Engineer: The target is a GNAT family N-acetyltransferase from Cyanophyceae: MLIRNYQVSDAKAVIDVYKNAIMEIASEAYDRKQVEIWSSYPKDIDQFTKRLRMGITLVAVDGNNIAAFGQLHPANHIDLLFTAKDYYRQGYATAIYQQLEDEALRQGVNCLYTEASRISKYFFLKQGFTIIEPETVLLRGVGFERFRMEKVI

The starting design is a 68-residue minibinder: QFIENYKKYTLEELKEKFRNSGHPAHLNYKFLQQLLKEGKITEEQFEDFYFSDFEEALEKAYEIAKSQ

Co-folded model of the target and the binder:
């Protein structure tokens, strides 16, 4: 398992991981309208590629495959954390998360924050996060539950 | 409260408040929700901004809101 900084040449592979992870999460936990809305993003590939260069974005690599990626942006916020379907439950998300936490500690951060999905909240609970508040986001009148979570580090 | 009074702040002041809050994506959602309620952005803009980087979304939404 190699973890390194995201590079622009990774963009297509990372976007594939992102879209496929959302399709898996949506099919297990969300209805057809929710899947339709969420899976339509990102609509602008260049904009998403630009987003991946913000803060600190890490990729976990297995041979020629990107197994997972995660982003710390700003230094106290886990903005993105996704694992490719074929790499689930193999420690890739944990390894990426741990390096993002180490970087936050290095920058003097004492509390990490994230907004977890119904599925990813269990991952963050296992990492020692606590749920502060559930929140329902309305998109086209369709509700998307998420969880504001934090961890003292 | 500062989200309700966003017009009192420059964009850079709002960015700093969001970064220092610890919950920048939550605050961005509340800001977008308020602009939608005020009729300053469309539902399509709201959705696109929600799925964007929250600082980029804040910048675009703030510029739209101030221009009206």
């Amino acid at each position: 398992m190699l973890i390194r900084n995201y590079q622009v040449s990774d963009a297509k592979a990372v976007i594939d991981v992102y879209k496929n992870a959302i399709m898996e999460i949506a099919s297990e936990a969300y209805d057809r309208k929710q899947v339709e809305i969420w899976s339509s993003y990102p609509k602008d590939i260049d904009q998403f590629t630009k987003r991946l260069r913000m803060g600190i974005t890490l990729v976990a690599v297995d041979g020629n495959n990107i197994a997972a990626f995660g982003q710390l942006h700003p230094a106290n916020h886990i903005d993105l954390l996704f694992t490719a379907k074929d790499y689930y439950r193999q420690g890739y998300a944990t390894a990426i998360y741990q390096q993002l936490e180490d970087e936050a500690l290095r920058q003097g951060v004492n509390c990490l924050y994230t907004e977890a999905s119904r599925i990813s909240k269990y991952f963050f609970l296992k990492q020692g996060f606590t749920i502060i508040e559930p929140e329902t986001v309305l998109l086209r009148g369709v509700g998307f539950e998420r969880f504001r979570m934090e961890k003292v580090i | 409260q500062f989200i309700e009074n966003y017009k009192k702040y420059t964009l850079e002041e709002l960015k700093e408040k969001f970064r220092n809050s610890g919950h920048p994506a939550h605050l961005n959602y509340k800001f977008l929700q308020q602009l939608l309620k005020e009729g300053k952005i469309t539902e399509e803009q709201f959705e696109d901004f929600y799925f964007s980087d929250f600082e980029e979304a804040l910048e675009k939404a703030y510029e739209i809101a101030k221009s009206q």

How does it sit?

Analyst: Every structure and outcome here comes from computation, not experiment. The binder's third and fourth helices lie against the target strand carrying Glu135, Val137 and Leu139. Binder Phe51 packs on target Trp38, Tyr41 and Leu139, while Phe54, in the fifth helix, rests on target His73 and Pro74.

Engineer: What does Y29F do in the binder's third helix?

Analyst: It is expected to help, and becomes the baseline. Tyr29 hydrogen-bonds to the backbone of target Thr136 and packs on Val137. Phenylalanine gives up that bond, keeps Val137 and adds Arg146. A plain ring may suit this spot better than a hydroxyl that must shed water to bind. Other contacts shift too: binder His26 moves its hydrogen bond from target Glu135 to Arg148, and binder Lys30 forms a salt bridge with Glu135.

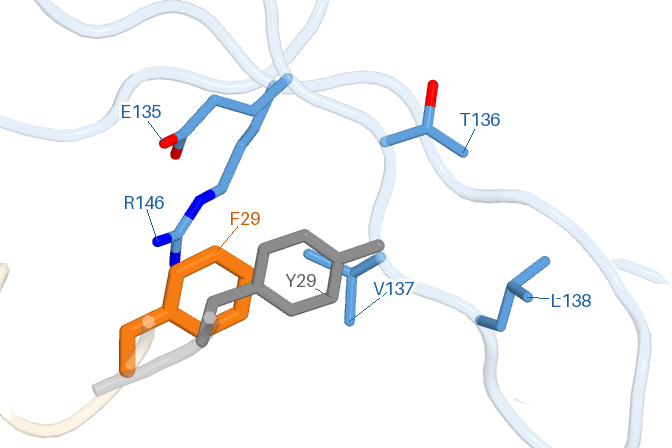
Y29F near target Thr136, Val137 and Arg146, with the old side chain gray, the new one orange and target residues blue. Throughout, dashed lines are the polar contacts of just the one model drawn; only those that persist from model to model count as bonds in the text.

Engineer: What about A25V with F46Y?

Analyst: The pair scores above the baseline and is carried forward. In the third helix, Ala25 only grazes target His77, whereas valine packs on both His77 and Pro74. Position 46, in the fourth helix, just brushes the target around Val137 with either ring. Valine's extra nonpolar bulk is the likelier cause, though the mutations aren't separated. Binder Lys30 loses its salt bridge.

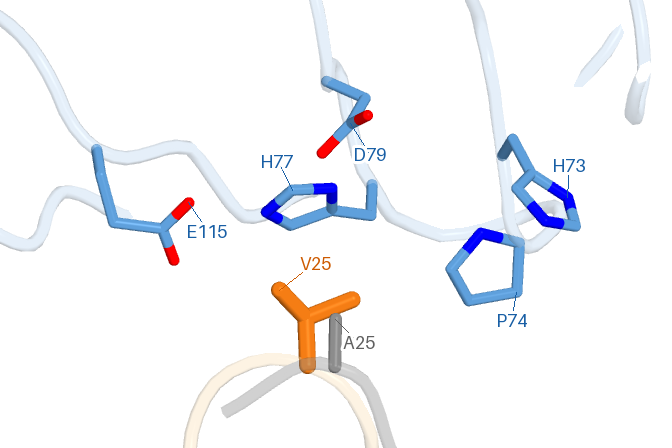
A25V beside target Pro74 and His77.

Engineer: And K60Q, in the fifth helix?

Analyst: Predicted affinity is about the same, so the baseline stays. Lys60 hardly reaches target Gln47, and glutamine finds no lasting contact. The position seems too peripheral for its charge to matter.

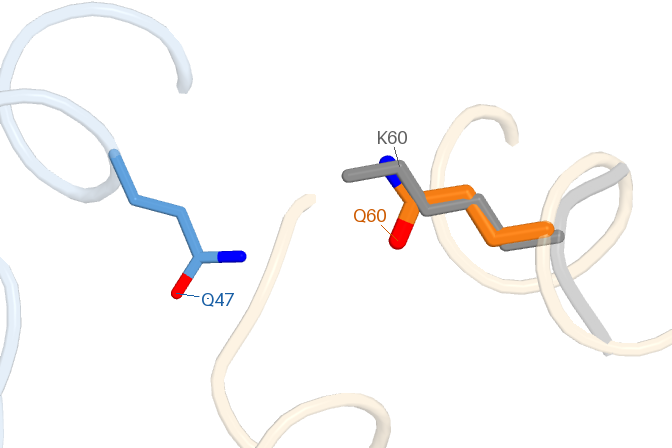
K60Q with target Gln47.

Engineer: Suppose we combine V25L, H26F and F54Q.

Analyst: That candidate ranks far worse. In the baseline, Val25 packs on target Pro74 and His77, His26 hydrogen-bonds to target Glu135 and Arg148, and Phe54 covers target His73 and Pro74. The mutant has no reliable placement, so its contacts can't be read. Phenylalanine cannot make histidine's hydrogen bonds, leucine needs more room, and glutamine has no ring, but any of these could be responsible.

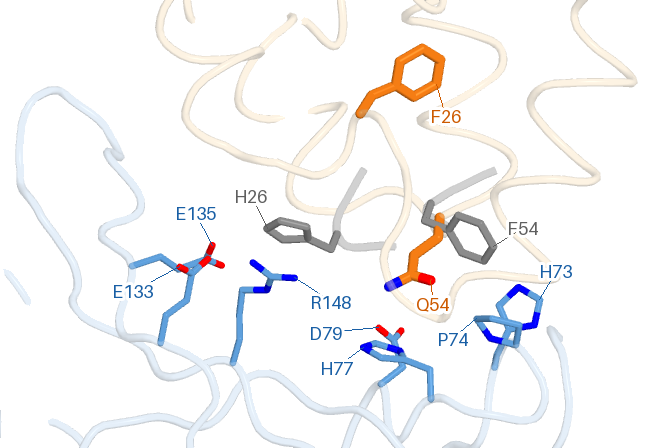
F54Q and H26F with target His73, Pro74, Glu135 and Arg148.

Engineer: How does G22Y fare, in the loop before the third helix?

Analyst: It is expected to hurt. Both residues hydrogen-bond through their backbone to target Asn76, so the contacts don't explain the drop. Glycine may permit a loop shape that tyrosine strains.

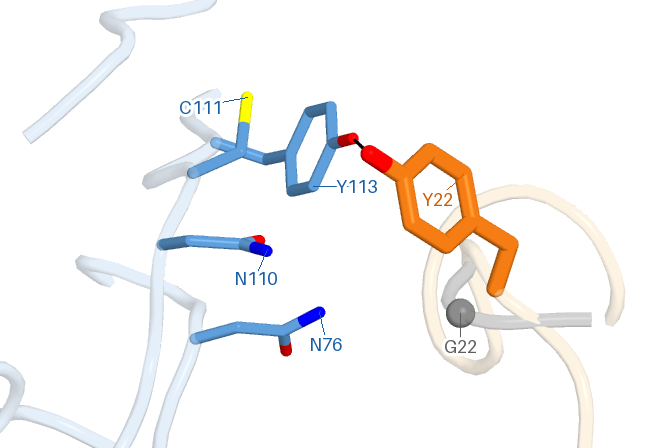
G22Y near target Asn76 and Tyr113.

Engineer: What happens with H26K and Y46V?

Analyst: Predicted affinity is much lower. Lys26 gains a salt bridge to target Glu133, but loses histidine's hydrogen bonds to Glu135 and Arg148 and puts a positive charge beside that arginine. Val46, like the tyrosine, makes only glancing contact. Nearby, binder Gly22 loses its bond to target Asn76. Charge repulsion is a plausible cause, although Y46V may contribute.

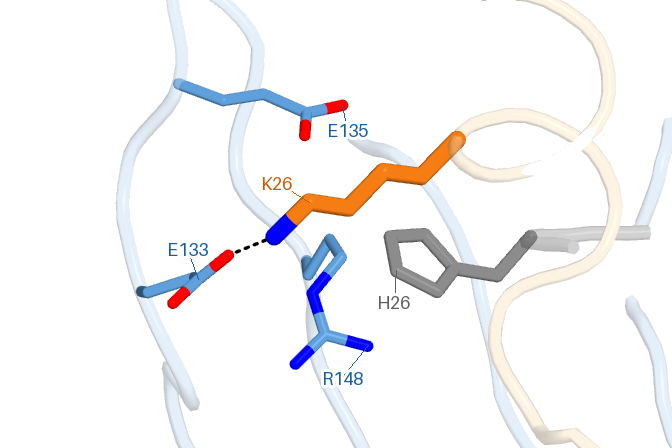
H26K among target Glu133, Glu135 and Arg148.

Engineer: How about F54Y and E56D in the fifth helix?

Analyst: The candidate scores level with the baseline and isn't kept. Tyr54 packs on target His73 and Pro74 just as phenylalanine does. Asp56 forms a salt bridge with target Lys50, which Glu56 scarcely touches. Water competes for surface charges, which may be why that bridge brings no evident gain.

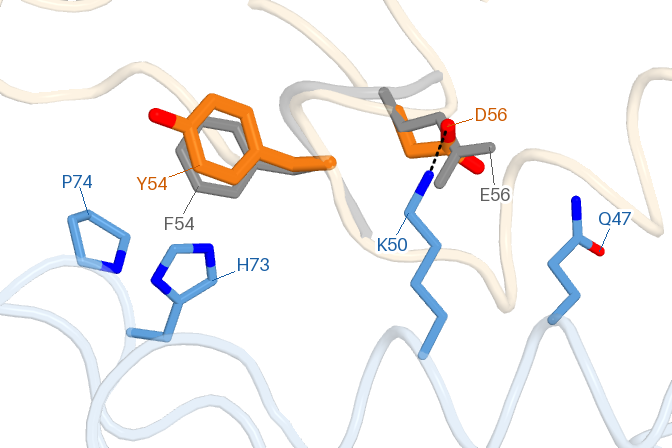
F54Y and E56D with target His73, Pro74 and Lys50.

Engineer: What do H23R, F29Q and F54H do together?

Analyst: They score far below the baseline. In the binder's loop, Arg23 keeps histidine's packing on target Tyr113 and adds Ile132 and a salt bridge to Glu150. Gln29, however, largely loses the ring's packing on target Glu135, Val137 and Arg146. His54 leaves target His73 and Pro74 to hydrogen-bond with Asp79. The new polar contacts may not repay the lost packing, but no single mutation can be blamed.

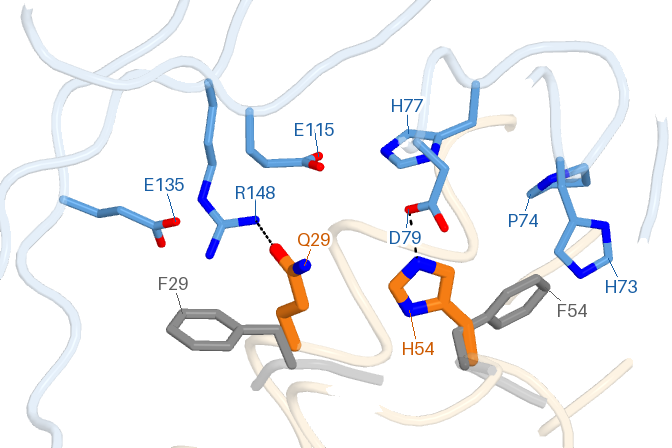
F29Q and F54H with target His73, Pro74, Asp79 and Glu135.

Engineer: And V25A, Y46F and Y50W?

Analyst: This set is expected to hurt badly. Ala25 loses valine's packing on target Pro74 and His77, while Phe46 settles against target Val137 and Leu139. In the fourth helix, Trp50 still covers those same two residues, but merely packs on target Arg146, where Tyr50 makes a hydrogen bond. That lost bond could matter, as could undoing the earlier pair of mutations.

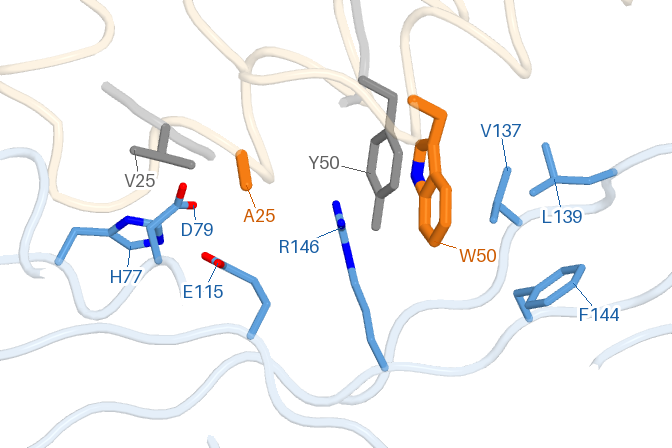
Y50W and V25A with target His77, Val137, Leu139 and Arg146.

Engineer: What about S52A, in the loop after the fourth helix?

Analyst: It ranks about the same, and serine stays. Ser52 hydrogen-bonds to target Gln47, while alanine simply packs against it. The hydroxyl appears dispensable.

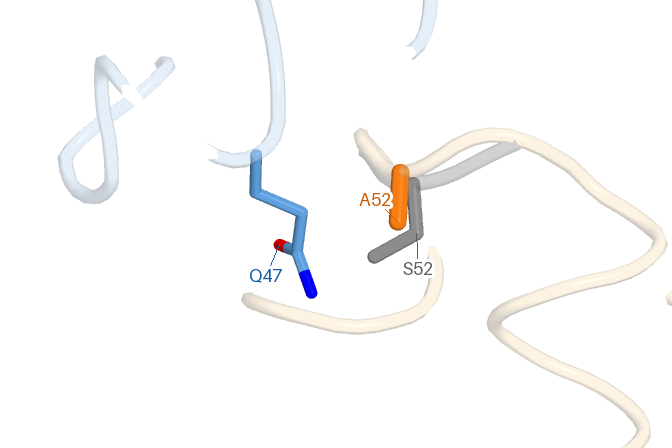
S52A beside target Gln47.

Engineer: What comes of H23Q, D48S and E56D?

Analyst: Predicted affinity is higher, and this becomes the baseline. Gln23 keeps the packing on target Tyr113 and adds a hydrogen bond to Arg148. In the fourth helix, Ser48 hydrogen-bonds to target Gln47, which Asp48 only skims. Asp56 again pairs with target Lys50. Elsewhere, binder Glu43 gains a bond to the backbone of target Gly141, and binder Glu47 loses its salt bridge to Arg140. E56D brought no gain alongside F54Y, which hints at the two neutral hydrogen-bonding residues without isolating either.

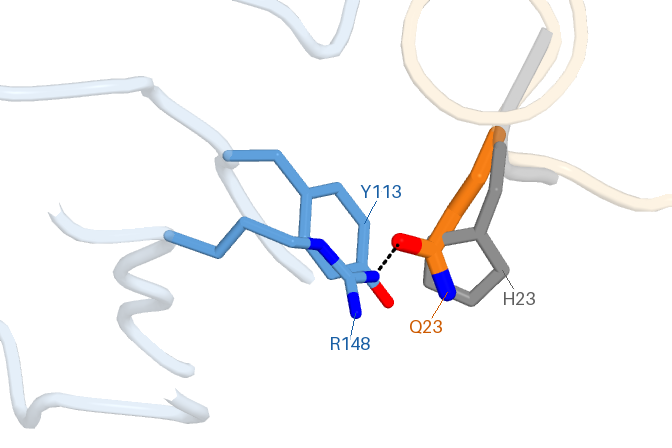
H23Q with target Tyr113 and Arg148.

Engineer: From there, what does S48Y do?

Analyst: The ranking hardly moves, so Ser48 remains. Tyrosine packs on target Asp44 and Gln47, hydrogen-bonds to Asp44, and replaces serine's bond to Gln47 with one involving the backbone. The site seems to have room for a large residue without rewarding it.

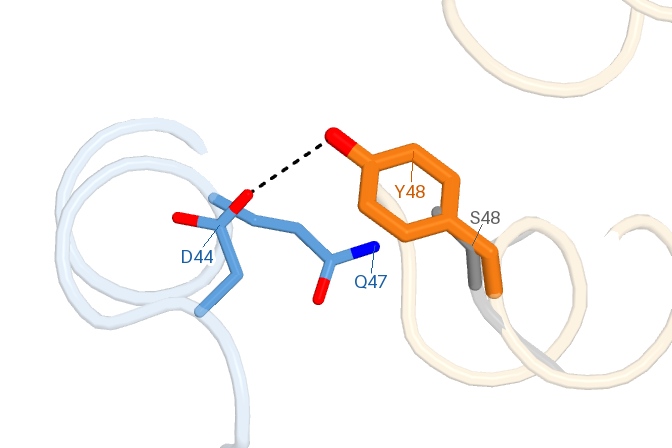
S48Y with target Asp44 and Gln47.

Engineer: And F54Y by itself?

Analyst: It scores on a par with the baseline, which stands. Tyr54 holds on to target Pro74 but no longer packs on His73. The added hydroxyl finds no partner, so it probably has little to offer.

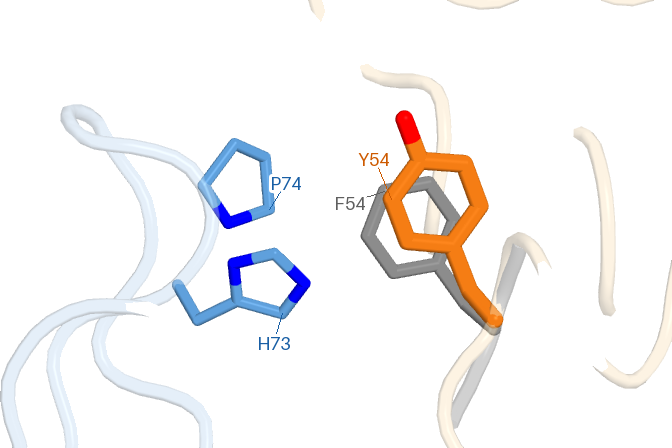
F54Y beside target His73 and Pro74.

Engineer: What if F54Y comes with V25A and F29Y?

Analyst: That combination ranks worse. Ala25 retains only faint contact with target Pro74 and His77. Tyr29 regains the bond to the backbone of target Thr136 but loses packing on Arg146. Tyr54 sits on target His73 and Pro74, as phenylalanine does. Since F54Y alone is neutral, the cost probably comes from one or both reversions in the third helix.

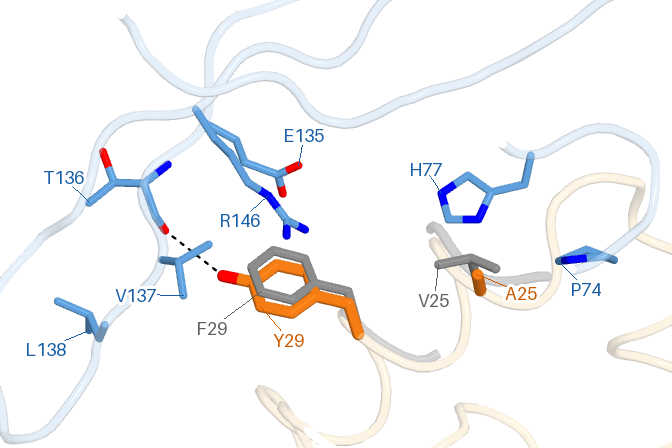
F29Y and V25A with target Pro74, His77, Thr136 and Arg146.

Engineer: How does S52N compare?

Analyst: Its predicted affinity is far lower. In this baseline serine packs on target Gln47, and so does asparagine, so the direct contact explains little. Elsewhere, binder Asp53 loses packing on target Arg51, binder Phe29 loses Arg146, and binder Glu47 trades its bond to the Arg140 backbone for a salt bridge. With alanine tolerated here, the larger asparagine may be displacing the loop.

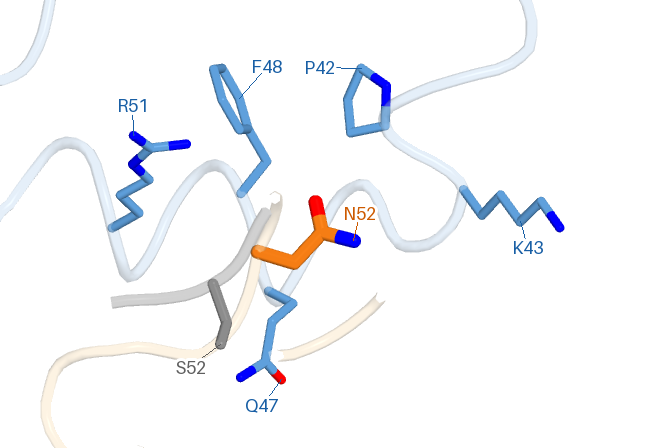
S52N near target Gln47, Phe48 and Arg51.

Engineer: And F54H on its own?

Analyst: No real change is expected, and Phe54 stays. Histidine packs on target His73 but loses Pro74, so a smaller, more polar ring seems adequate. That suggests the earlier drop with H23R and F29Q owes more to those mutations, although the baseline differs.

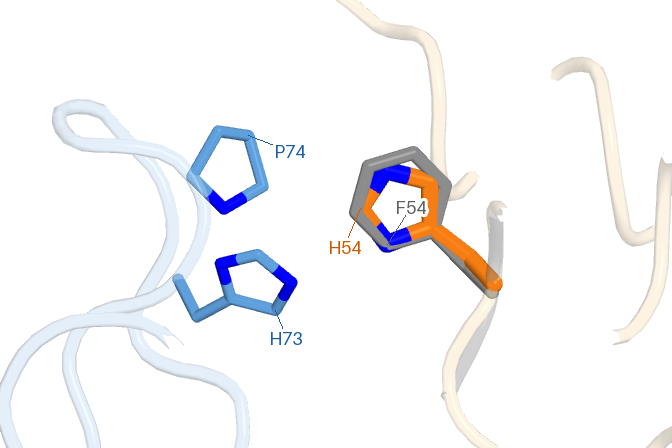
F54H beside target His73 and Pro74.

Engineer: Which design comes out best overall?

Analyst: The one carrying H23Q, A25V, Y29F, F46Y, D48S and E56D. It ranks far better than the start, and its interface is predicted with confidence.

Its sequence is: QFIENYKKYTLEELKEKFRNSGQPVHLNFKFLQQLLKEGKITEEQYESFYFSDFEDALEKAYEIAKSQ

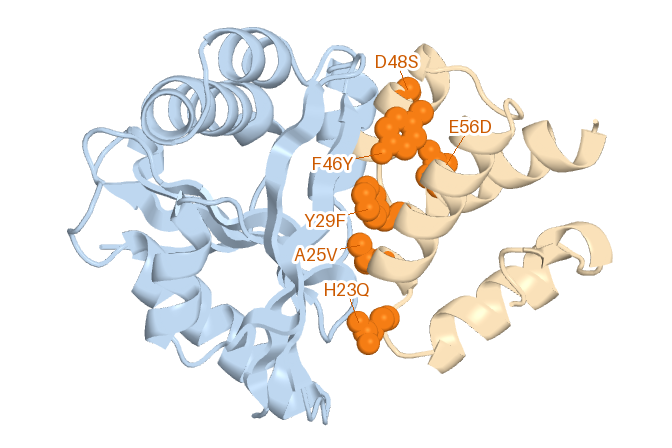
The whole final complex, with the target pale blue, the binder pale orange and side chains that differ from the start as orange spheres.

Engineer: So what does this target want from a binder?

Analyst: The predictions favor nonpolar packing with well-placed hydrogen bonds. Binder position 29 prefers phenylalanine to tyrosine against target Val137 and Arg146, and valine at 25 appears to suit Pro74 and His77. The best design meets target Arg148 with neutral hydrogen-bonding residues, Gln23 and His26, and bonds to Arg146 through Tyr50. That support comes from combined mutations, so it is less certain. Binder Glu47, Phe51 and Asp53 also carry the interface, around target Tyr41, Leu139 and Arg51, but are never varied.

Binder position 54 accepts phenylalanine, tyrosine or histidine near target His73 and Pro74. Position 48 takes serine or tyrosine, and 60 lysine or glutamine. The predictions favor keeping glycine at 22 and a small residue, serine or alanine, at 52. Avoid tyrosine and asparagine at those respective loop sites, and be wary of a positive charge beside target Arg148 or of giving up packing for a new salt bridge.